The target is a Rib/alpha-like domain-containing protein from Ligilactobacillus, possibly a single domain of it.

Target sequence: ELEVTYPDGSKDVVEVPVKVGTDAEAMTPTVRPAVEVALNGELKPTDVLSTDLPKDTQLSWKTPVDTTKAGHQTGELEVTYPDGSKDVVKVPVKVGTDAEAMTPTVR

Starting nanobody (VHH) binder, numbered sequentially like the target: EVQLVESGGGLVRAGGSLRLSCAASLRSPGIGLHSMGWFRQDPGKEREFVAAIETVFGYPSYPDSVKGRFTISKDNARNAVYLQMNNLKPEDTAVYYCAVELMTYRPGEDGDYWGQGTQVTVSS

Structure prediction before any mutation:
């Protein structure tokens, strides 16, 4: 709490907001539903999140998705917040179509 | 942060079936689960992967030792996972642990949560 005294002698008590924890502890980045990319397509870090992040947040792939391989993969996106704290977000991705992912041999 | 409640274990004769269930209770509404699954362990042995299912697209994964006999399924609305175990063999006897991975984790922190385990015993 902070007490403020004005020149006329009146007083206020003001709650001073304090930041509790890091940016990573305050944020919950989310992935777009059902992230898909065409075979040999491009998947940018900025294309996968549905959450607005603080200005100057950096995004990079910790584990990139190989779009030359059809099928299901899980990438890992590293989110570096302005205060230097980090989250890692797992990004399930469907690359190509089901037909492109299947082998011709039936089990 | 995540609590897991397992059920469905027990004693069954070889050739029989059991269905394991695991429900996750999340303390924060923003927490997402990436995958849910099952591992098993006999005393004195390393923990063995049994089955997992990815929550967004629903793809299951199994090792060869259970493929064709075990089926994993999920209920995202309940944050639950189920393991149908058919044609059980004495070699399937173990403590079965439910495990979940969080969608988001901080580097250096554990993003995996484990249940207390449920005993499955298959008698010959």
């Amino acid at each position: 709490e902070l007490e403020v005294t004005y020149p006329d002698g009146s007083k206020d008590v003001v709650e001073v907001p304090v930041k509790v924890g890091t940016d990573a502890e305050a944020m919950t980045p989310t992935v777009r539903p059902a992230v898909e990319v065409a075979l040999n397509g491009e998947l940018k870090p900025t294309d996968v999140l549905s959450t607005d992040l603080p200005k100057d947040t950096q995004l990079s792939w910790k584990t990139p998705v190989d779009t030359t391989k059809a099928g299901h993969q899980t990438g890992e996106l590293e989110v570096t917040y302005p205060d230097g704290s980090k989250d890692v977000v797992k990004v399930p991705v469907k690359v190509g179509t089901d037909a492109e992912a299947m082998t011709p041999t039936v089990r | 942060e995540v609590q897991l409640v397992e059920s469905g274990g027990g004693l069954v004769r070889a050739g029989g079936s059991l269905r394991l269930s695991c429900a996750a209770s999340l303390r924060s509404p923003g927490i997402g689960l990436h995958s849910m699954g099952w591992f098993r362990q006999d005393p004195g042995k390393e923990r063995e992967f049994v089955a997992a299912i990815e929550t967004v697209f629903g793809y299951p994964s199994y090792p060869d030792s259970v493929k064709g006999r075990f089926t994993i399924s999920k209920d995202n609305a309940r944050n639950a996972v189920y393991l149908q175990m058919n044609n059980l063999k004495p070699e399937d006897t173990a403590v079965y642990y439910c495990a979940v991975e969080l969608m988001t984790y901080r580097p250096g922190e554990d993003g995996d949560y484990w249940g207390q385990g449920t005993q499955v015993t298959v008698s010959s």

All structures and outcomes described here are computational predictions, and none has been checked by experiment.

The first mutant combines Leu102→Pro and Tyr105→Val in the binder's CDR3 and is predicted to be deleterious. Position 102 only grazes target Lys90 in either form. Val105 keeps the backbone hydrogen bond to target Val88, but loses the tyrosine's packing against Val88 and Lys90 and its hydrogen bonds to Lys62 and Glu76, which may explain the decline.

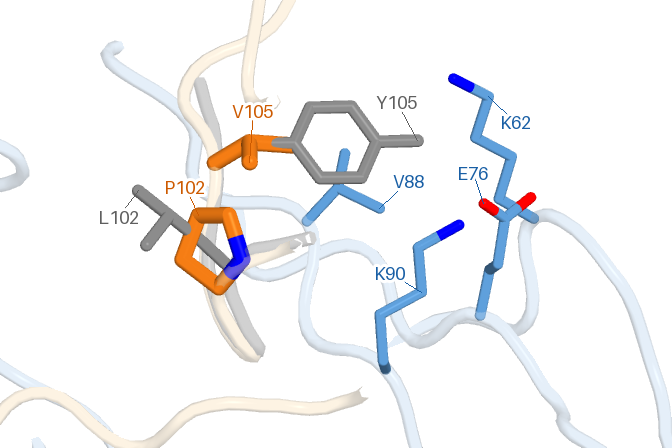
Tyr105→Val and Leu102→Pro near target Lys62, Glu76, Val88 and Lys90, with old side chains in gray, new ones in orange and target residues in blue. Each close-up shows one of several predicted models, with close polar atoms joined by dashes; the text goes by what most predictions agree on, which may be fewer bonds.

With Tyr59→His in CDR2 and Met103→Leu in CDR3, the mutant ranks lower than the starting design. His59 still rests against target His72 but no longer hydrogen-bonds to it. Leu103 reproduces the methionine's packing and backbone hydrogen bond with target Lys90, so the visible loss is at position 59, although neither substitution is isolated.

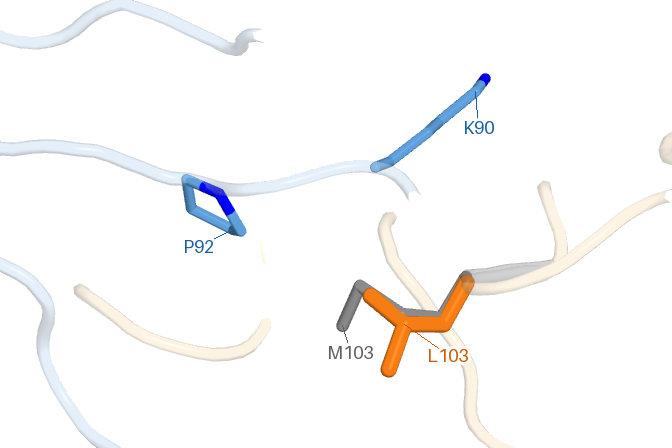
Met103→Leu beside target Lys90 and Pro92.

Gly30→Ser and Gly32→Gln in CDR1, together with Tyr59→Leu and Tyr105→Phe, are predicted to be beneficial. Ser30 settles against target Thr28, and Gln32 reaches target Thr30 and hydrogen-bonds to the Val31 backbone, engaging a loop that the glycines scarcely met. Leu59 and Phe105 keep the tyrosines' packing without their side-chain hydrogen bonds. Binder Met103 and Thr104 also gain packing on target Val31 and Val89, respectively. The added contacts plausibly outweigh the lost bonds, and this mutant becomes the current lead.

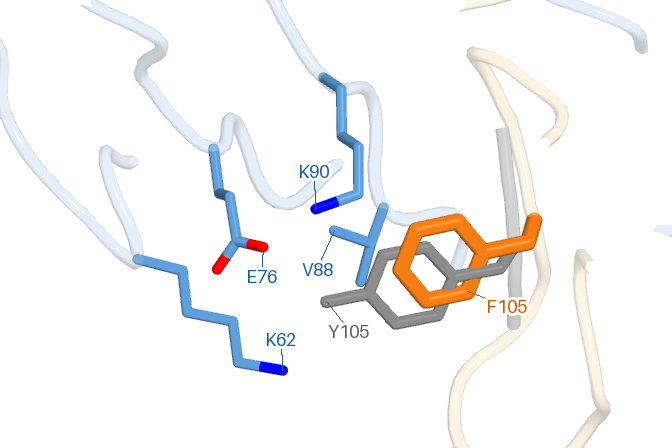
Tyr105→Phe with target Lys62, Glu76, Val88 and Lys90.

The CDR3 pair Glu101→Tyr and Arg106→Leu is predicted to be severely damaging. In the current lead, Glu101 forms a salt bridge with target Lys90, and Arg106 forms one with Glu25 in a target helix. Neither replacement is charged, which may be the cause, but the mutant cannot be placed reliably on the target, so its contacts are unknown.

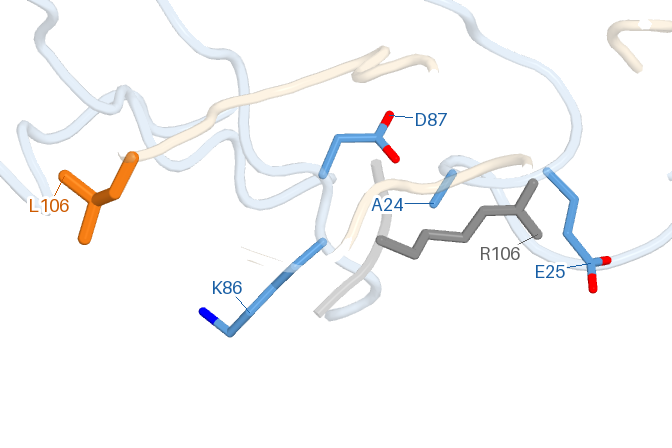
Arg106→Leu, superimposed on the earlier design's pose, with target Ala24, Glu25, Lys86 and Asp87.

With His34→Phe in CDR1 and Pro107→Tyr in CDR3, the modelled interface improves. Phe34 covers the same target residues as histidine (Thr74, Lys90 and Pro92) with a less polar ring. Unlike proline, Tyr107 has a backbone NH, and it forms a backbone hydrogen bond with target Lys86 while exchanging contact with Asp87 for Glu78. Binder Gln32 gains packing on target Val31, whereas Met103 loses its packing on Lys90. Both substitutions are carried forward in the current lead.

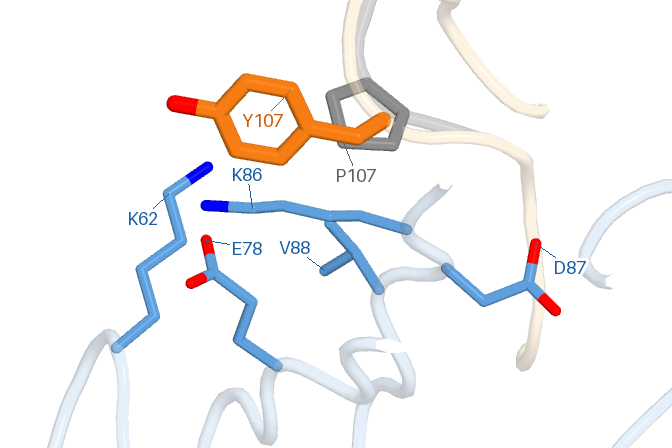
Pro107→Tyr among target Lys62, Glu78, Lys86, Asp87 and Val88.

A mutant carrying Gln32→Thr, Phe34→Tyr, Phe57→Tyr and Tyr107→Arg ranks lower than the current lead. The new hydroxyls at 34 and 57 (CDR2) hydrogen-bond to target Thr74 and the Val35 backbone, respectively. Arg107 forms a salt bridge with target Glu78 but brings its positive charge close to Lys62, and Thr32 lets go of the Thr30–Val31 loop. These drawbacks may outweigh the new polar bonds.

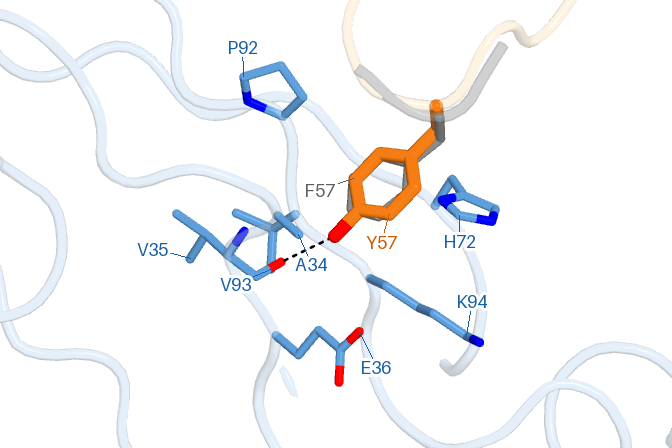
Phe57→Tyr with target Ala34, Val35, His72, Pro92, Val93 and Lys94.

Gln32→Lys with the reversion Tyr107→Pro is predicted to impair binding. Lys32 only brushes target Thr30 and lacks the glutamine's bond to the Val31 backbone, while Pro107 gives up the backbone bond to target Lys86 and the contact with Glu78. Packing is also lost between binder Glu101 and target Lys90, and between binder Met103 and target Pro92.

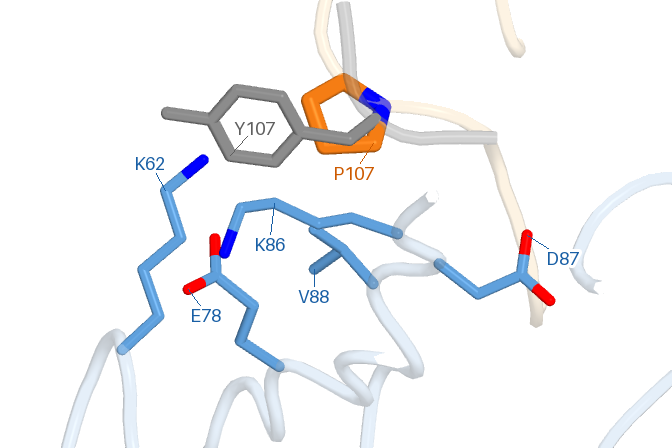
Tyr107→Pro near target Glu78, Lys86, Asp87 and Val88.

The modelled interface deteriorates sharply with Gln32→Asn and Phe105→Leu. Asparagine keeps the amide but is one methylene shorter, apparently too short to bond with target Val31. Leu105 retains the backbone bond to target Val88 without the ring's packing on Val88 and Lys90. A new bond from binder Arg106 to the target Ala24 backbone does not compensate.

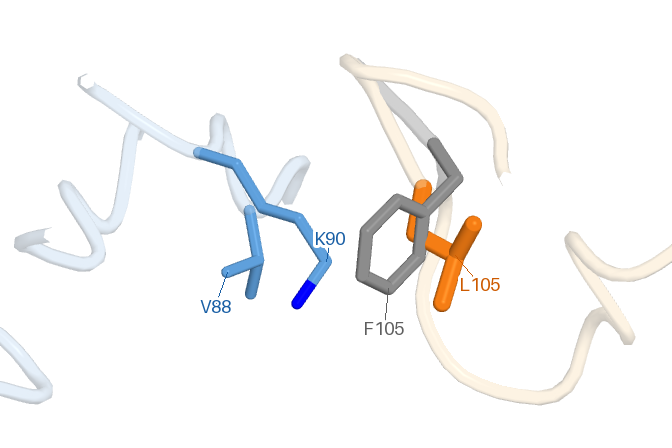
Phe105→Leu beside target Val88 and Lys90.

Together, Gln32→Ile, Phe57→Tyr, Met103→Phe and Phe105→Leu are predicted to be strongly deleterious. Isoleucine cannot form the glutamine's side-chain hydrogen bond, and a rigid ring at 103 might crowd target Val31 and Pro92. No dependable binding mode emerges, however, so contacts cannot identify the cause.

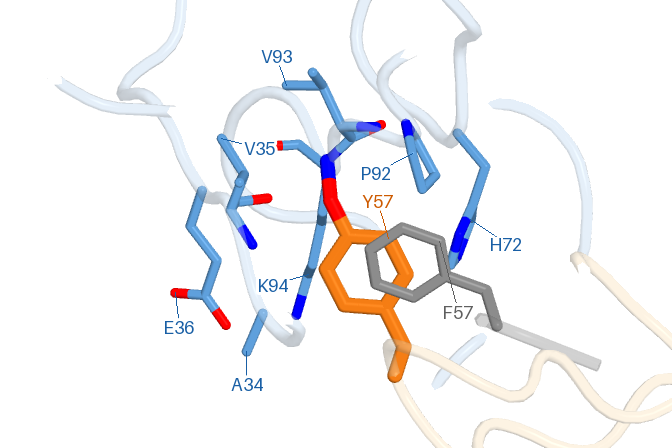
Phe57→Tyr and target Ala34, His72, Pro92, Val93 and Lys94.

The mutant with Phe57→Gly and Tyr107→Asn ranks far lower. Glycine removes a ring that lay across target Ala34, His72, Pro92, Val93 and Lys94, probably the larger loss, since Asn107 keeps its interactions with target Lys86 and Val88 and gives up only Glu78. Binder Glu54 in CDR2 also shifts from packing on target Pro92 to hydrogen-bonding with His72.

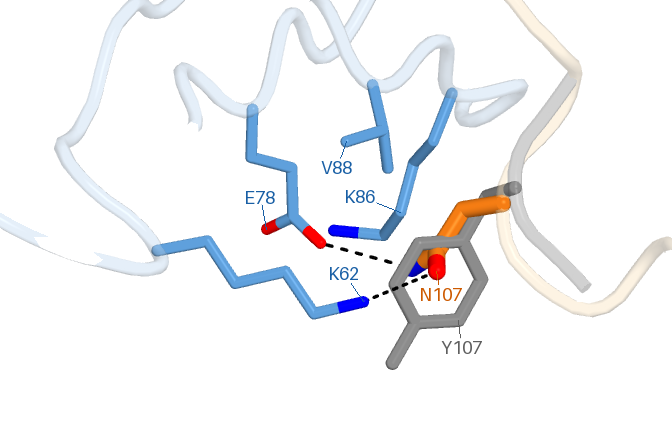
Tyr107→Asn with target Lys62, Glu78, Lys86 and Val88.

Combining Phe34→Trp, Leu59→His, Thr104→Phe and Tyr107→Gly is predicted to impair binding severely. Trp34 and His59 keep their predecessors' partners, but Phe104 loses the threonine's hydrogen bond to the target Pro29 backbone and its contact with Asp87. Gly107 retains only the backbone bond to target Lys86. The binder shifts, perhaps to accommodate the larger rings: Arg106 gains polar contacts, while Phe57 leaves target Ala34 and Lys94.

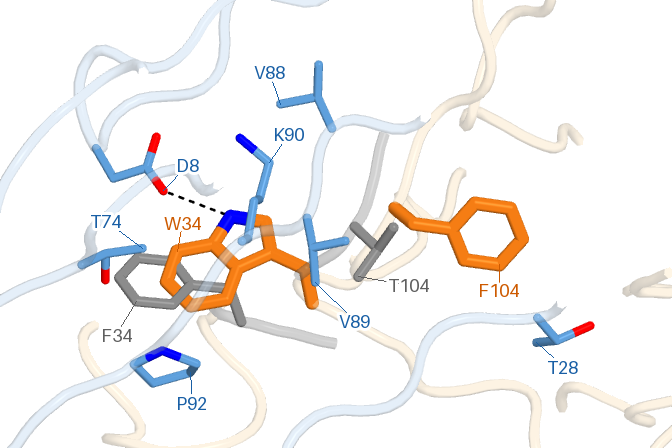
Thr104→Phe and Phe34→Trp with target Thr28, Thr74, Val89, Lys90 and Pro92.

Leu59→Met with Tyr107→Leu is predicted to be neutral. Met59 lies against target His72 as leucine did, and Leu107 preserves the backbone bond to target Lys86 and the packing on Lys86 and Val88. The aromatic ring at 107 and its contact with target Glu78 therefore appear dispensable. The current lead is retained.

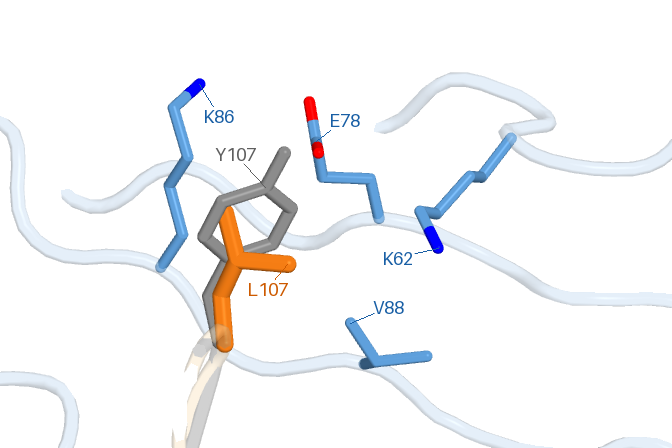
Tyr107→Leu near target Lys62, Glu78, Lys86 and Val88.

The pair Phe105→Asn and Arg106→Phe is predicted to be tolerated, leaving the current lead in place. Asn105 keeps only the backbone bond to target Val88, and Phe106 trades the salt bridge with target Glu25 for packing against Ala24 and Glu25. That packing may offset the losses, but the contacts do not clearly explain the unchanged rank. Neither the ring at 105 nor the charge at 106 seems strictly required.

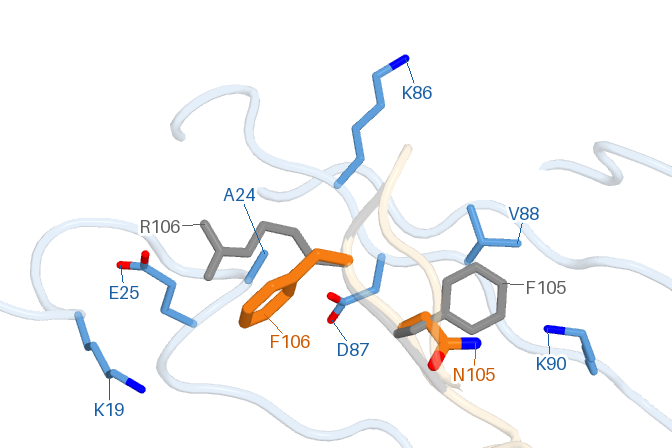
Arg106→Phe and Phe105→Asn with target Ala24, Glu25, Val88 and Lys90.

When Arg106→Phe is paired instead with Glu54→Tyr, the modelled interface deteriorates markedly. Phe106 makes the same contacts as in the preceding mutant, whereas Tyr54 loses the glutamate's packing on target Pro92 and finds no lasting replacement. Nearby, binder Phe57 loses target Ala34. This points toward position 54, although the two mutants also differ at 105.

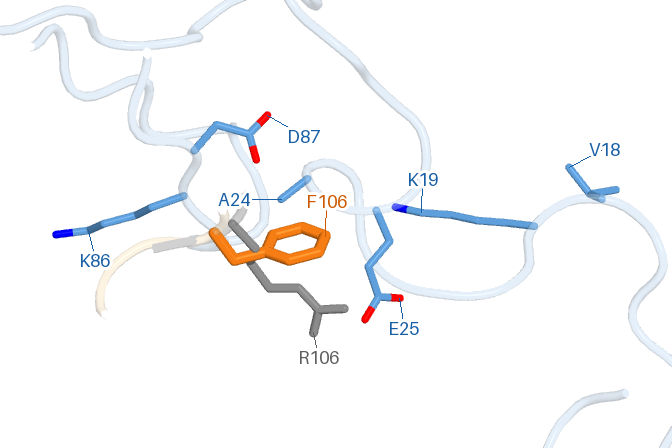
Arg106→Phe near target Ala24, Glu25, Lys86 and Asp87.

A mutant with Phe34→Asp, Met103→Ile, Phe105→Ile and Tyr107→Trp ranks far below the current lead. Asp34 touches only target Lys90, abandoning Thr74 and Pro92, and a small charged group probably suits this ring-covered surface poorly. Ile105 loses packing on target Val88 and Lys90, and Trp107 misses Glu78, while Ile103 keeps the methionine's contacts. The backbone bonds at 103, 105 and 107 all persist, so they alone appear insufficient.

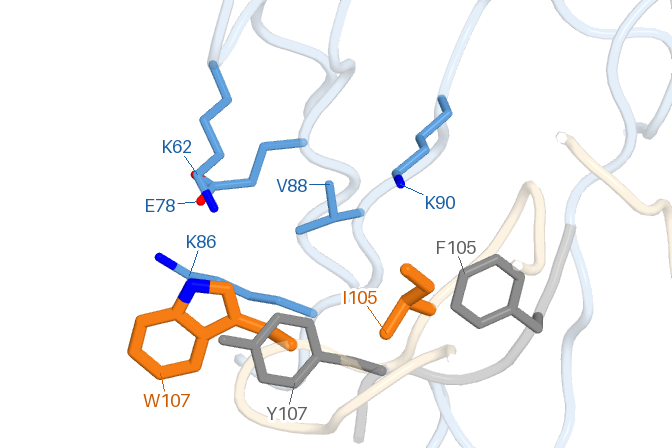
Tyr107→Trp and Phe105→Ile with target Glu78, Lys86, Val88 and Lys90.

Glu54→Trp with Met103→Gln is predicted to be highly damaging. Trp54 keeps target Pro92 and adds His72 and Gln73, but the polar Gln103 loses Pro92, and binder Gln32 no longer packs on target Val31. Poorer nonpolar packing around 103 or excess bulk at 54 could be responsible.

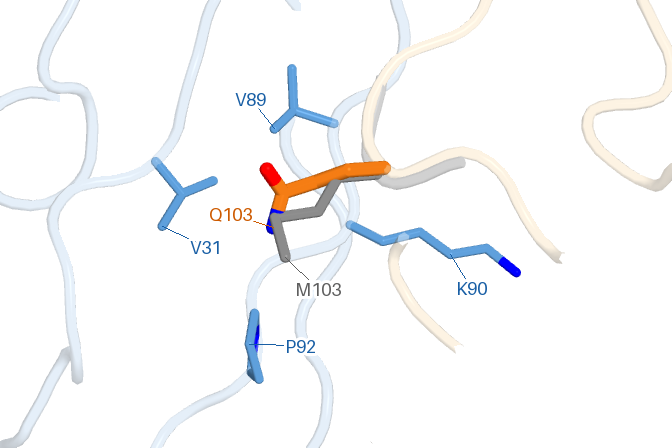
Met103→Gln among target Val31, Val89, Lys90 and Pro92.

Gln32→Thr with the reversion Phe105→Tyr is predicted to impair binding greatly. Thr32 again makes no sustained contact with the target. Tyr105 does not recover its original hydrogen bonds to target Lys62 and Glu76 and no longer packs on Lys90, while binder Tyr107 loses target Glu78. A restored residue thus need not regain its earlier interactions in a changed background.

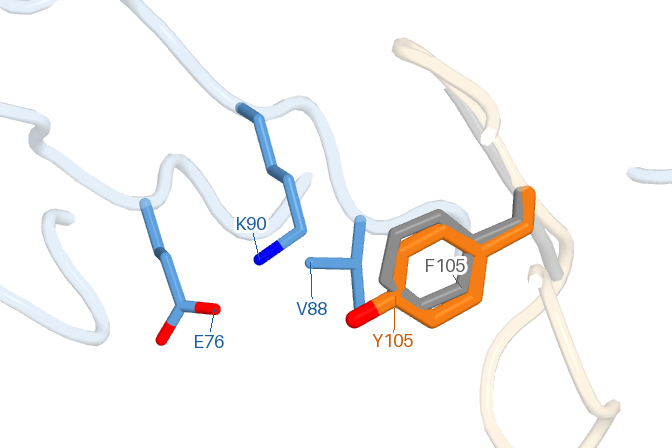
Phe105→Tyr with target Glu76, Val88 and Lys90.

For Met103→Asp and Arg106→Gln, the predicted effect is strongly deleterious. Asp103 keeps the backbone bond to target Lys90 but loses Val31 and Pro92, nonpolar neighbours ill suited to a carboxylate. Gln106 touches target Ala24 and forfeits the salt bridge with Glu25. Binder Gln32 also loses its packing on target Val31.

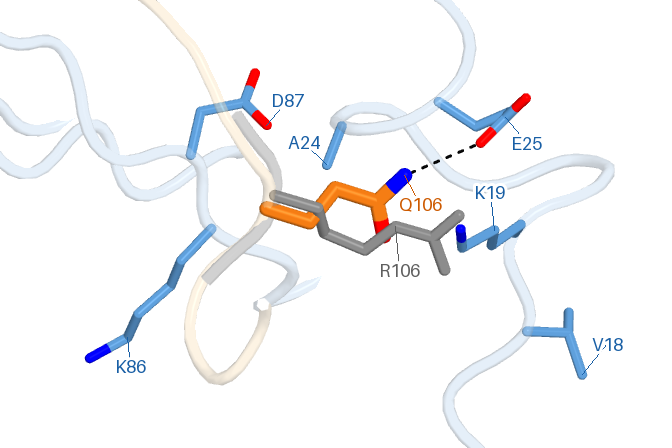
Arg106→Gln near target Ala24, Glu25, Lys86 and Asp87.

With Ser30→Tyr and Phe57→Leu, the mutant ranks much lower. Tyr30 rests on target Thr28 just as serine did. Leu57 holds only target His72, losing Ala34, Pro92, Val93 and Lys94, and binder Gln32 again slips off target Val31. Hydrophobicity alone seems insufficient at 57, where a broad, flat ring can span the patch.

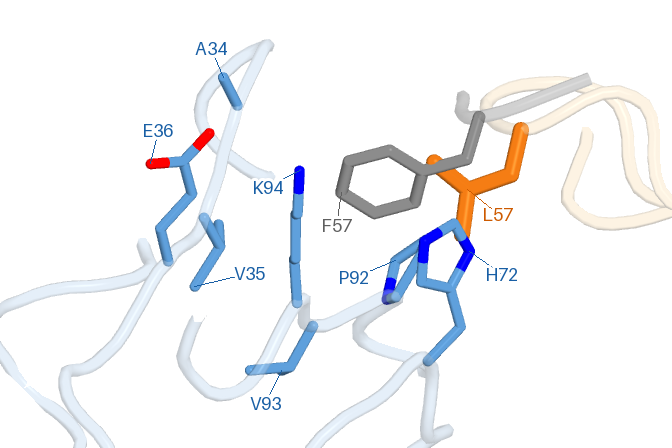
Phe57→Leu with target Ala34, His72, Pro92, Val93 and Lys94.

The best design overall carries Gly30→Ser, Gly32→Gln, His34→Phe, Tyr59→Leu, Tyr105→Phe and Pro107→Tyr. It ranks far higher than the starting design, and its interface is predicted with moderate confidence.

Final sequence: EVQLVESGGGLVRAGGSLRLSCAASLRSPSIQLFSMGWFRQDPGKEREFVAAIETVFGLPSYPDSVKGRFTISKDNARNAVYLQMNNLKPEDTAVYYCAVELMTFRYGEDGDYWGQGTQVTVSS

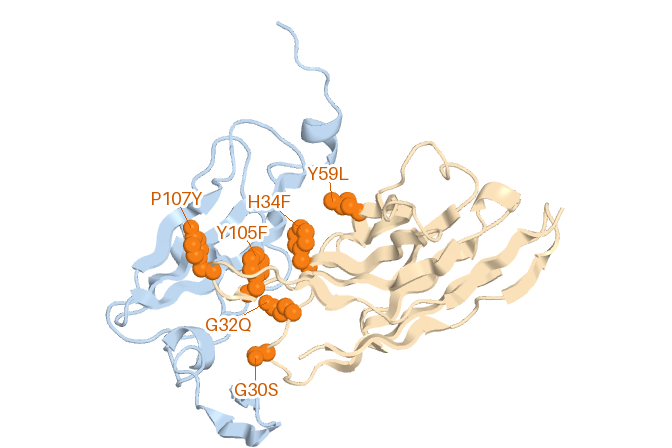
The whole final complex, with the target in pale blue, the binder in pale orange and side chains that differ from the start as orange spheres.

Because substitutions always come in combination, the preferences of individual positions are inferences. The predictions favor a CDR3 that runs along the target strand, with backbone hydrogen bonds from binder positions 103, 105 and 107 to target Lys90, Val88 and Lys86. Along this stretch they favor a nonpolar methionine at 103 against target Val31 and Pro92, threonine at 104 bonding to the target Pro29 backbone, and tyrosine or leucine at 107. Binder Glu101 and Arg106 complement target Lys90 and Glu25, and Phe105 packs on target Val88 and Lys90, although Asn105 with Phe106 serves about equally well.

In the other loops, the predictions favor phenylalanine at binder positions 34 and 57, both meeting target Pro92, and leucine or methionine at 59 against target His72. Glutamine at 32 supplies the reach and hydrogen bonding to engage target Thr30 and Val31, while Ser30 adds contact with target Thr28. The predictions disfavor replacing binder Gln32, shrinking Phe57, placing bulky aromatics at 54, putting acidic residues at 34 or 103, returning proline to 107, and removing both salt bridges at once.